# Side-chain swaps in a nanobody against a bacterial thioesterase domain

The starting design is a nanobody that lays its CDR2 across the strands of a thioesterase domain-containing protein from Pseudomonadota, with CDR3 reaching toward a neighboring loop. All structures and binding effects here are predictions, not experimental results.

Target sequence: MSERFFEAIAAGKLPPPECAKTLGLEIIAYDLDAHTVELGFDGKPEFANPIGIVQGGFLSAMLDDCMGLASATMMNVGEFAPTLALNVQFHRPAKIGKLKGFGRVTMRGKEIFHLAGELFQDDKLVATANATSLFRKIAL

Starting nanobody: QVQLQESGGGLVQPGGSLRLSCAASGSTISNFLLGWYRQPPGKQREWVATIGVFGFTRYADSVKGRFAISRDNAKNTVYLQMNDLKPEDTAVYYCNADRFDSDSWGQGTQVTVSS

Numbering runs sequentially along each chain. In CDR2, the nanobody's Val53 and Phe54 make backbone hydrogen bonds with the target's Glu118, and Phe54 also bonds to the target's Arg104. The nanobody's Phe56 lies over the target's Phe102, Gly103 and Gly117, while Leu33 in CDR1 meets the target's Phe120. In CDR3, Asp98 forms salt bridges with the target's Arg92 and Lys124.

Every swap is in the nanobody, and each mutant is compared with the baseline, the top-ranked design at that point.

## Val53 to Ile, Arg58 to Met, Phe100 to Gln

This mutant ranks better than the start and becomes the baseline. Ile53 keeps valine's contacts with the target's Glu118 and Leu125. Arg58 had a salt bridge to the target's Asp123 but sat near the positive Lys100. Met58 sheds both and lies against the target's Phe102 and Phe120, a natural setting for a flexible, nonpolar side chain.

Gln100 gives up phenylalanine's contact with the target's Arg92 and Pro93, while framework residues Tyr37 and Trp47 now engage the target's Asp123. The credit can't be divided among the swaps.

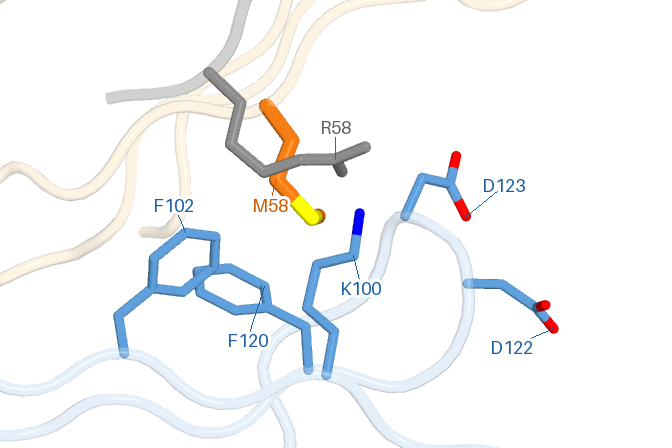
Arg58 to Met near the target's Lys100, Phe102, Phe120 and Asp123, with the old side chain gray, the new one orange and target residues blue. The close-ups each come from a single predicted structure, whose polar contacts are dashed; some don't hold up in repeat predictions, and the text doesn't count them.

## Gly52 to Val, Phe56 to Arg, Met58 to Asp

The calculation strongly disfavors this combination and finds no reliable binding pose. Phe56 and Met58 both covered the target's Phe102, so making them charged probably strips the nonpolar cover from that patch. Valine also adds bulk where Gly52 skimmed the target's Glu118 and Phe120. Any of these could be responsible, and the baseline stays.

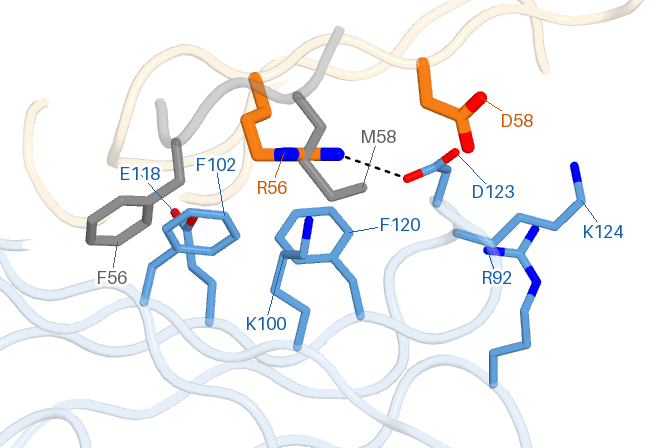
Phe56 to Arg and Met58 to Asp, with the target's Lys100, Phe102, Glu118, Phe120 and Asp123.

## Ile53 to Val, Asp98 to Asn, Arg99 to Gly

These swaps are predicted to be very damaging and are dropped, with no dependable pose to inspect. Val53 worked in the starting pose, so suspicion falls on CDR3. Neutral Asn98 cannot reproduce aspartate's salt bridges to the target's Arg92 and Lys124. Arg99 only grazed the target, but glycine there might loosen the loop.

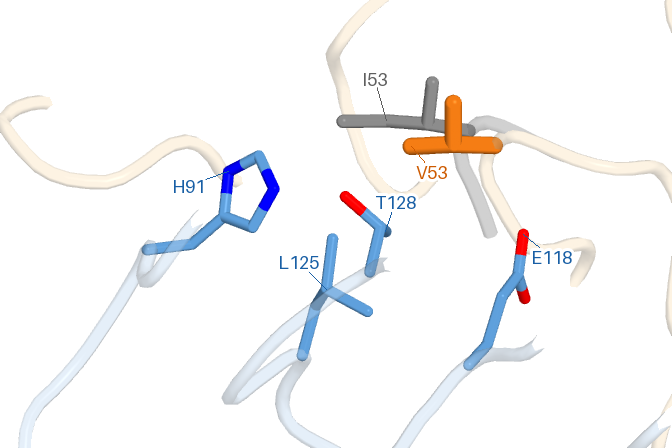
Ile53 to Val among the target's His91, Glu118, Leu125 and Thr128.

## Phe54 to Leu, Gln100 to Asp, Asp101 to Gly

The result is a better predicted binder, and all three swaps carry forward. Leu54 keeps the backbone hydrogen bonds to the target's Arg104 and Glu118, losing only the contact with Asn130. Asp100 hydrogen-bonds to the target's His91, which glutamine merely brushed.

Gly101 makes little contact, but the nanobody's Asp103 gains a salt bridge to the target's Lys124, and Met58 now reaches the target's Asp123. A better-seated CDR3 is a plausible explanation, though no swap is isolated here.

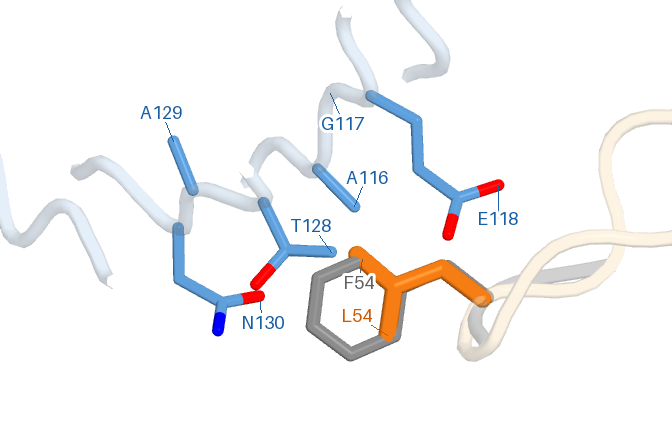
Phe54 to Leu beside the target's Glu118, Thr128 and Asn130.

## Ile53 to Arg, Leu54 to Asn, Phe56 to Glu

This mutant ranks far worse, with no trustworthy pose, so the baseline holds. Three nonpolar CDR2 side chains turn polar or charged at once. Ile53 had rested on the target's Leu125, Leu54 on Thr128, and Phe56 across Phe102 and Gly117. Losing that packing is a likely cause, and Glu56 would also bring a negative charge close to the target's Glu118.

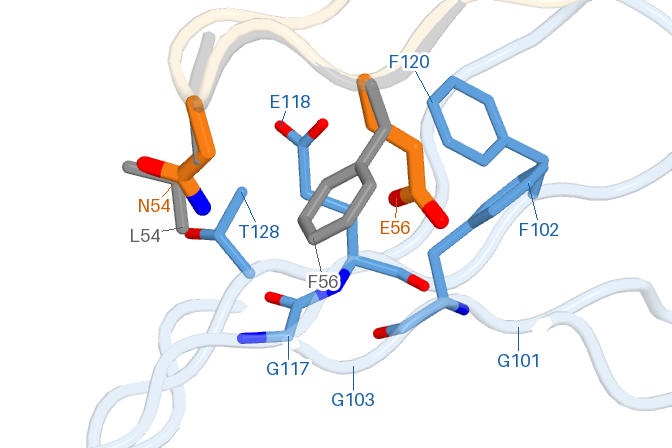
Phe56 to Glu and Leu54 to Asn, overlaid on the earlier pose, with the target's Phe102, Gly117, Glu118 and Thr128.

## Gly52 to Met

On its own, this swap is computed to be highly unfavorable and is discarded. The model can no longer place the nanobody with confidence. Gly52 had only slight contact with the target's Glu118 and Phe120, but that need not mean spare room. A side chain may crowd the interface or distort CDR2, which would also fit the earlier mutant containing Val52.

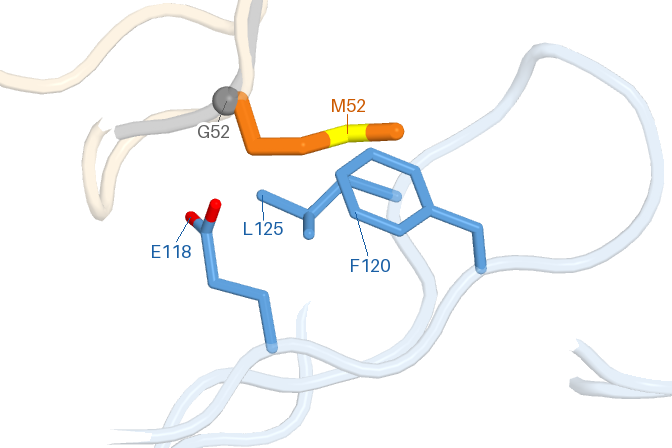
Gly52 to Met, overlaid on the earlier pose, near the target's Glu118, Phe120 and Leu125.

## Asp103 to Glu

The calculation favors this swap, and it joins the baseline. Asp103 paired only with the target's Lys124, whereas Glu103 forms salt bridges with both Lys124 and Arg92. The charge is unchanged, so the gain probably comes from the extra methylene carrying the carboxylate within reach of both.

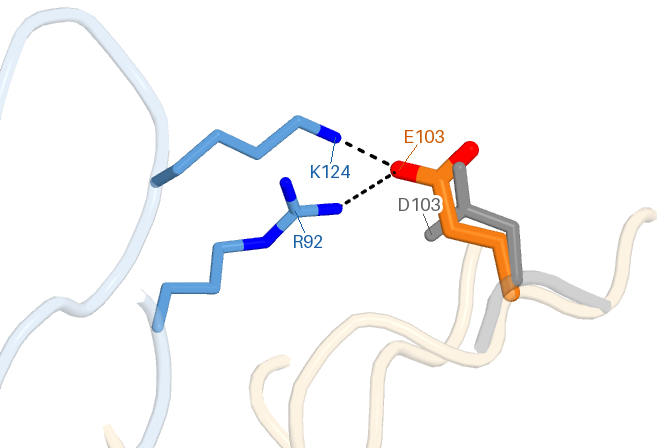
Asp103 to Glu with the target's Arg92 and Lys124.

## Leu33 to Ala

Alanine here is predicted to be advantageous and is kept. By this stage Leu33 lies against the target's Lys124 and Leu125, and Ala33 retains only Leu125. The gains appear nearby: the nanobody's Thr50 meets the target's Phe120 and hydrogen-bonds to the Asp123 backbone, while Ile53 reaches the target's His91. Trimming this CDR1 side chain seems to let CDR2 settle closer.

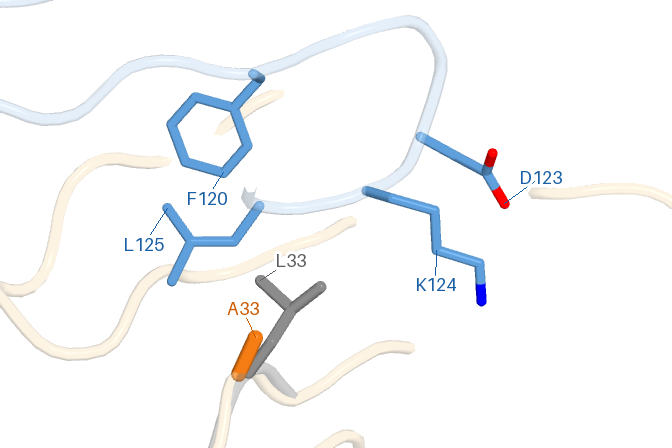
Leu33 to Ala near the target's Phe120, Asp123, Lys124 and Leu125.

## Met58 to Arg

Restoring arginine ranks about the same, so Met58 stays. Arg58 still covers the target's Phe102 and Phe120, and it hydrogen-bonds to the backbone of the target's Asp122, but it again approaches the positive Lys100. These effects may cancel. The result also cautions against crediting methionine alone for the first mutant's gain.

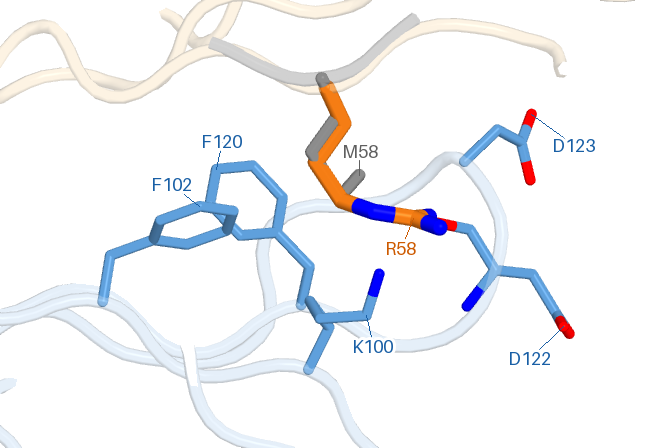
Met58 to Arg with the target's Lys100, Phe102, Phe120 and Asp122.

## Asn96 to Gln

The longer amide is predicted to be tolerated, without a gain, and is not adopted. Both side chains make only glancing contact with the target's Lys124, so extra length finds no new partner. The nanobody's Thr50 loses contact with the target's Phe120 at no evident cost.

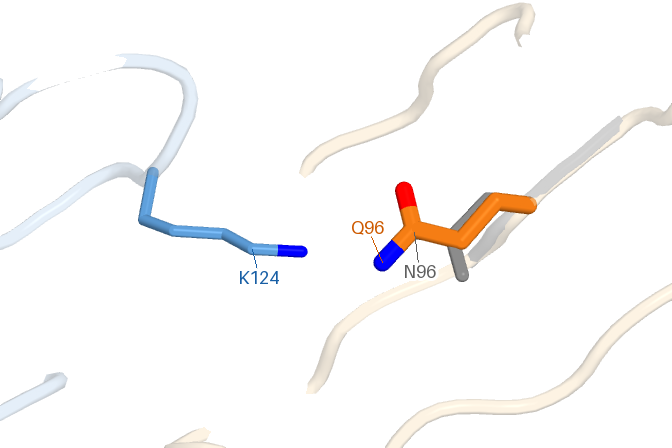
Asn96 to Gln beside the target's Lys124.

## Ile53 to Leu, Leu54 to Phe, Asp100 to Tyr

Together these are computed to be neutral, leaving the baseline in place. Leu53 keeps contact with the target's His91 and Glu118 but loses Leu125 and Thr128. Phe54 regains the target's Asn130. Tyr100 lies against the target's His91 and Gln89 and hydrogen-bonds to the latter, replacing aspartate's bond to His91. Gains and losses may offset each other.

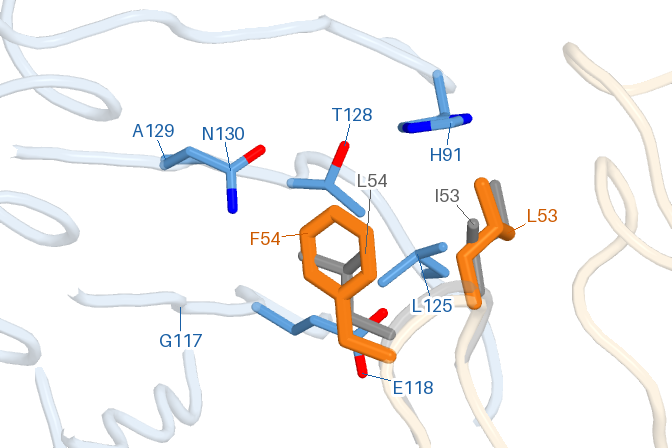
Leu54 to Phe and Ile53 to Leu, with the target's His91, Glu118, Leu125, Thr128 and Asn130.

## Met58 to Arg, Gly101 to Asp, Glu103 to Asp

These three reversions give a much poorer predicted binder and are set aside. Arg58 makes the same contacts as when it was neutral alone, which points toward CDR3. Asp103 loses the salt bridge to the target's Arg92, undoing an earlier gain. Asp101 pairs with that arginine instead, but Asp100 lets go of the target's His91. The new salt bridge apparently fails to make up for the arrangement it replaces.

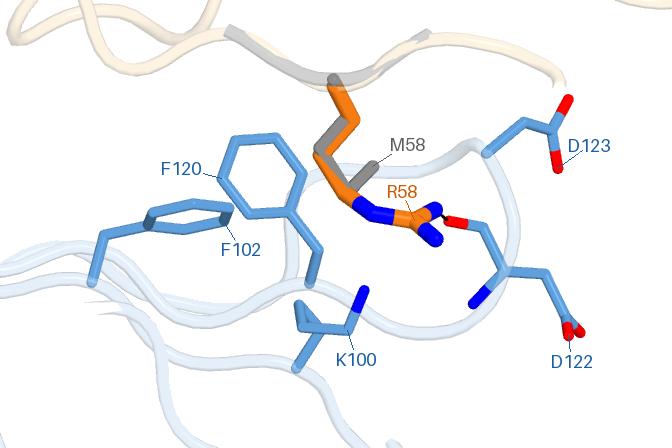
Met58 to Arg among the target's Lys100, Phe102, Phe120, Asp122 and Asp123.

## Leu54 to Phe

Tested alone, phenylalanine ranks level with leucine, and Leu54 remains. The backbone hydrogen bonds to the target's Arg104 and Glu118 persist. The ring adds contact with the target's Asn130, while Ile53 slips off the target's His91 and Phe56 off Ala116. This suggests the earlier gain involving Leu54 owed more to the accompanying CDR3 swaps.

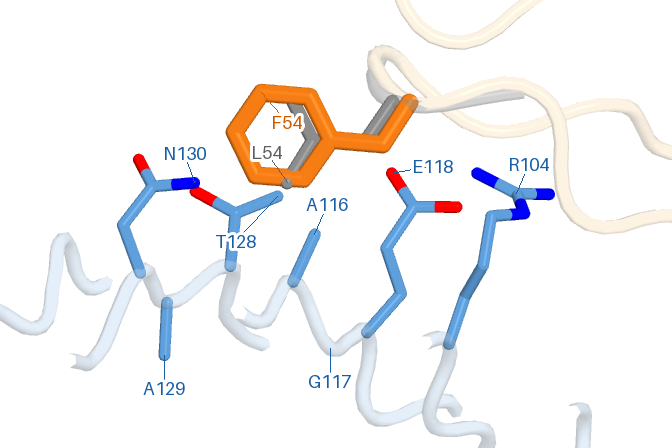
Leu54 to Phe with the target's Arg104, Glu118, Thr128 and Asn130.

## Gly55 to Met

The calculation neither favors nor disfavors this swap, so it is not kept. Like glycine, Met55 only skims the target's Glu118, and its side chain presumably points away from the interface. The same swap at position 52 was very damaging, so two lightly contacting glycines in one loop can differ greatly in tolerance.

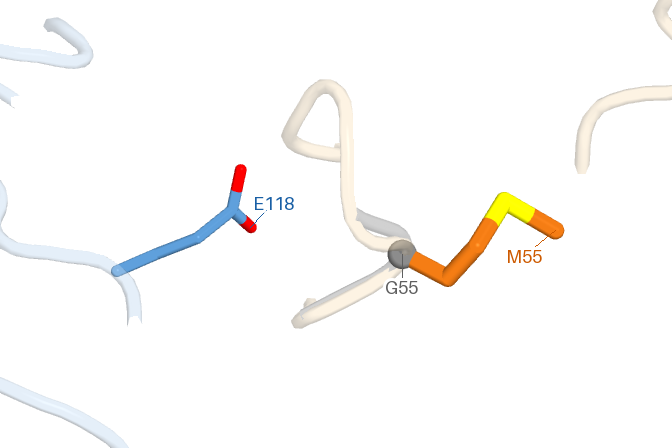
Gly55 to Met near the target's Glu118.

## Leu54 to Asn, Met58 to Phe, Asp100 to Lys

This mutant ranks worse and is not carried forward. Asn54 keeps leucine's contacts and adds hydrogen bonds to the backbone of the target's Gly117 and Ala129. Phe58 keeps methionine's contacts and adds the target's Asp122. Lys100 bonds to the backbone of the target's Phe90 but gives up His91, which Ile53 also loses.

Losing His91, or placing a positive charge near the target's Arg92, may outweigh the additions, but the contacts don't settle which swap is at fault.

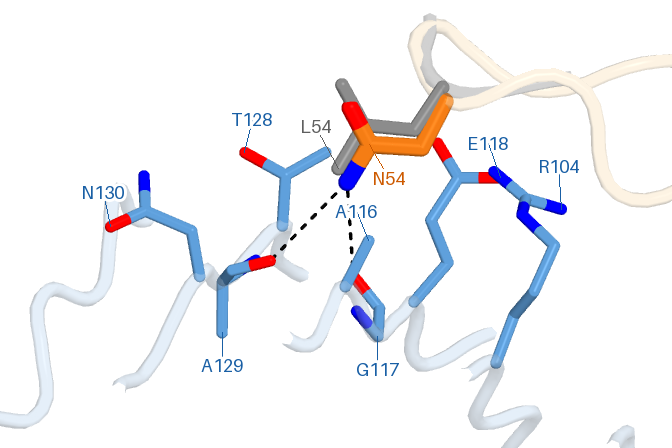
Leu54 to Asn with the target's Arg104, Gly117, Glu118 and Ala129.

## The final design and what the target wants

The best design is the baseline reached with Leu33 to Ala. It ranks far better than the start and has a confidently predicted interface. It differs from the start at Ala33, Ile53, Leu54, Met58, Asp100, Gly101 and Glu103.

Final nanobody: QVQLQESGGGLVQPGGSLRLSCAASGSTISNFALGWYRQPPGKQREWVATIGILGFTMYADSVKGRFAISRDNAKNTVYLQMNDLKPEDTAVYYCNADRDGSESWGQGTQVTVSS

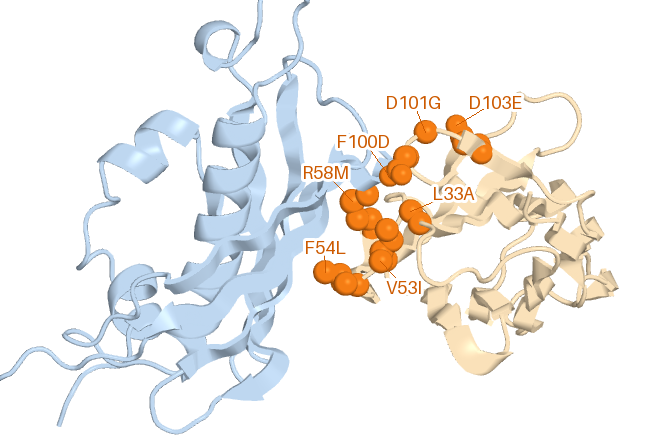
The final complex, with the target pale blue, the nanobody pale orange and side chains that differ from the start as orange spheres.

On the target's strands, the predictions favor a largely nonpolar CDR2, held by backbone hydrogen bonds to Arg104 and Glu118. In the nanobody, that means glycine at 52, a branched aliphatic residue at 53, leucine or phenylalanine at 54, and Phe56 over the target's Phe102 and Gly117, although Phe56 was never changed alone. Methionine and arginine both suit position 58, lying across the target's Phe102 and Phe120. A small side chain is favored at 33, with Tyr37, Trp47 and Thr50 meeting the target's Asp123.

Toward the target's Arg92 and Lys124, the predictions favor an acidic CDR3, with Asp98 retained and glutamate at 103 for its reach. Asp100, next to Gly101, engages the target's His91, though tyrosine at 100 was tolerated in one combination. Positions 55 and 96 accepted the swaps tried without benefit. The calculations argue against bulk at 52 and, less directly because the swaps came in groups, against charge at 53 or 56, loss of the acid at 98, lysine at 100 and aspartate at 101.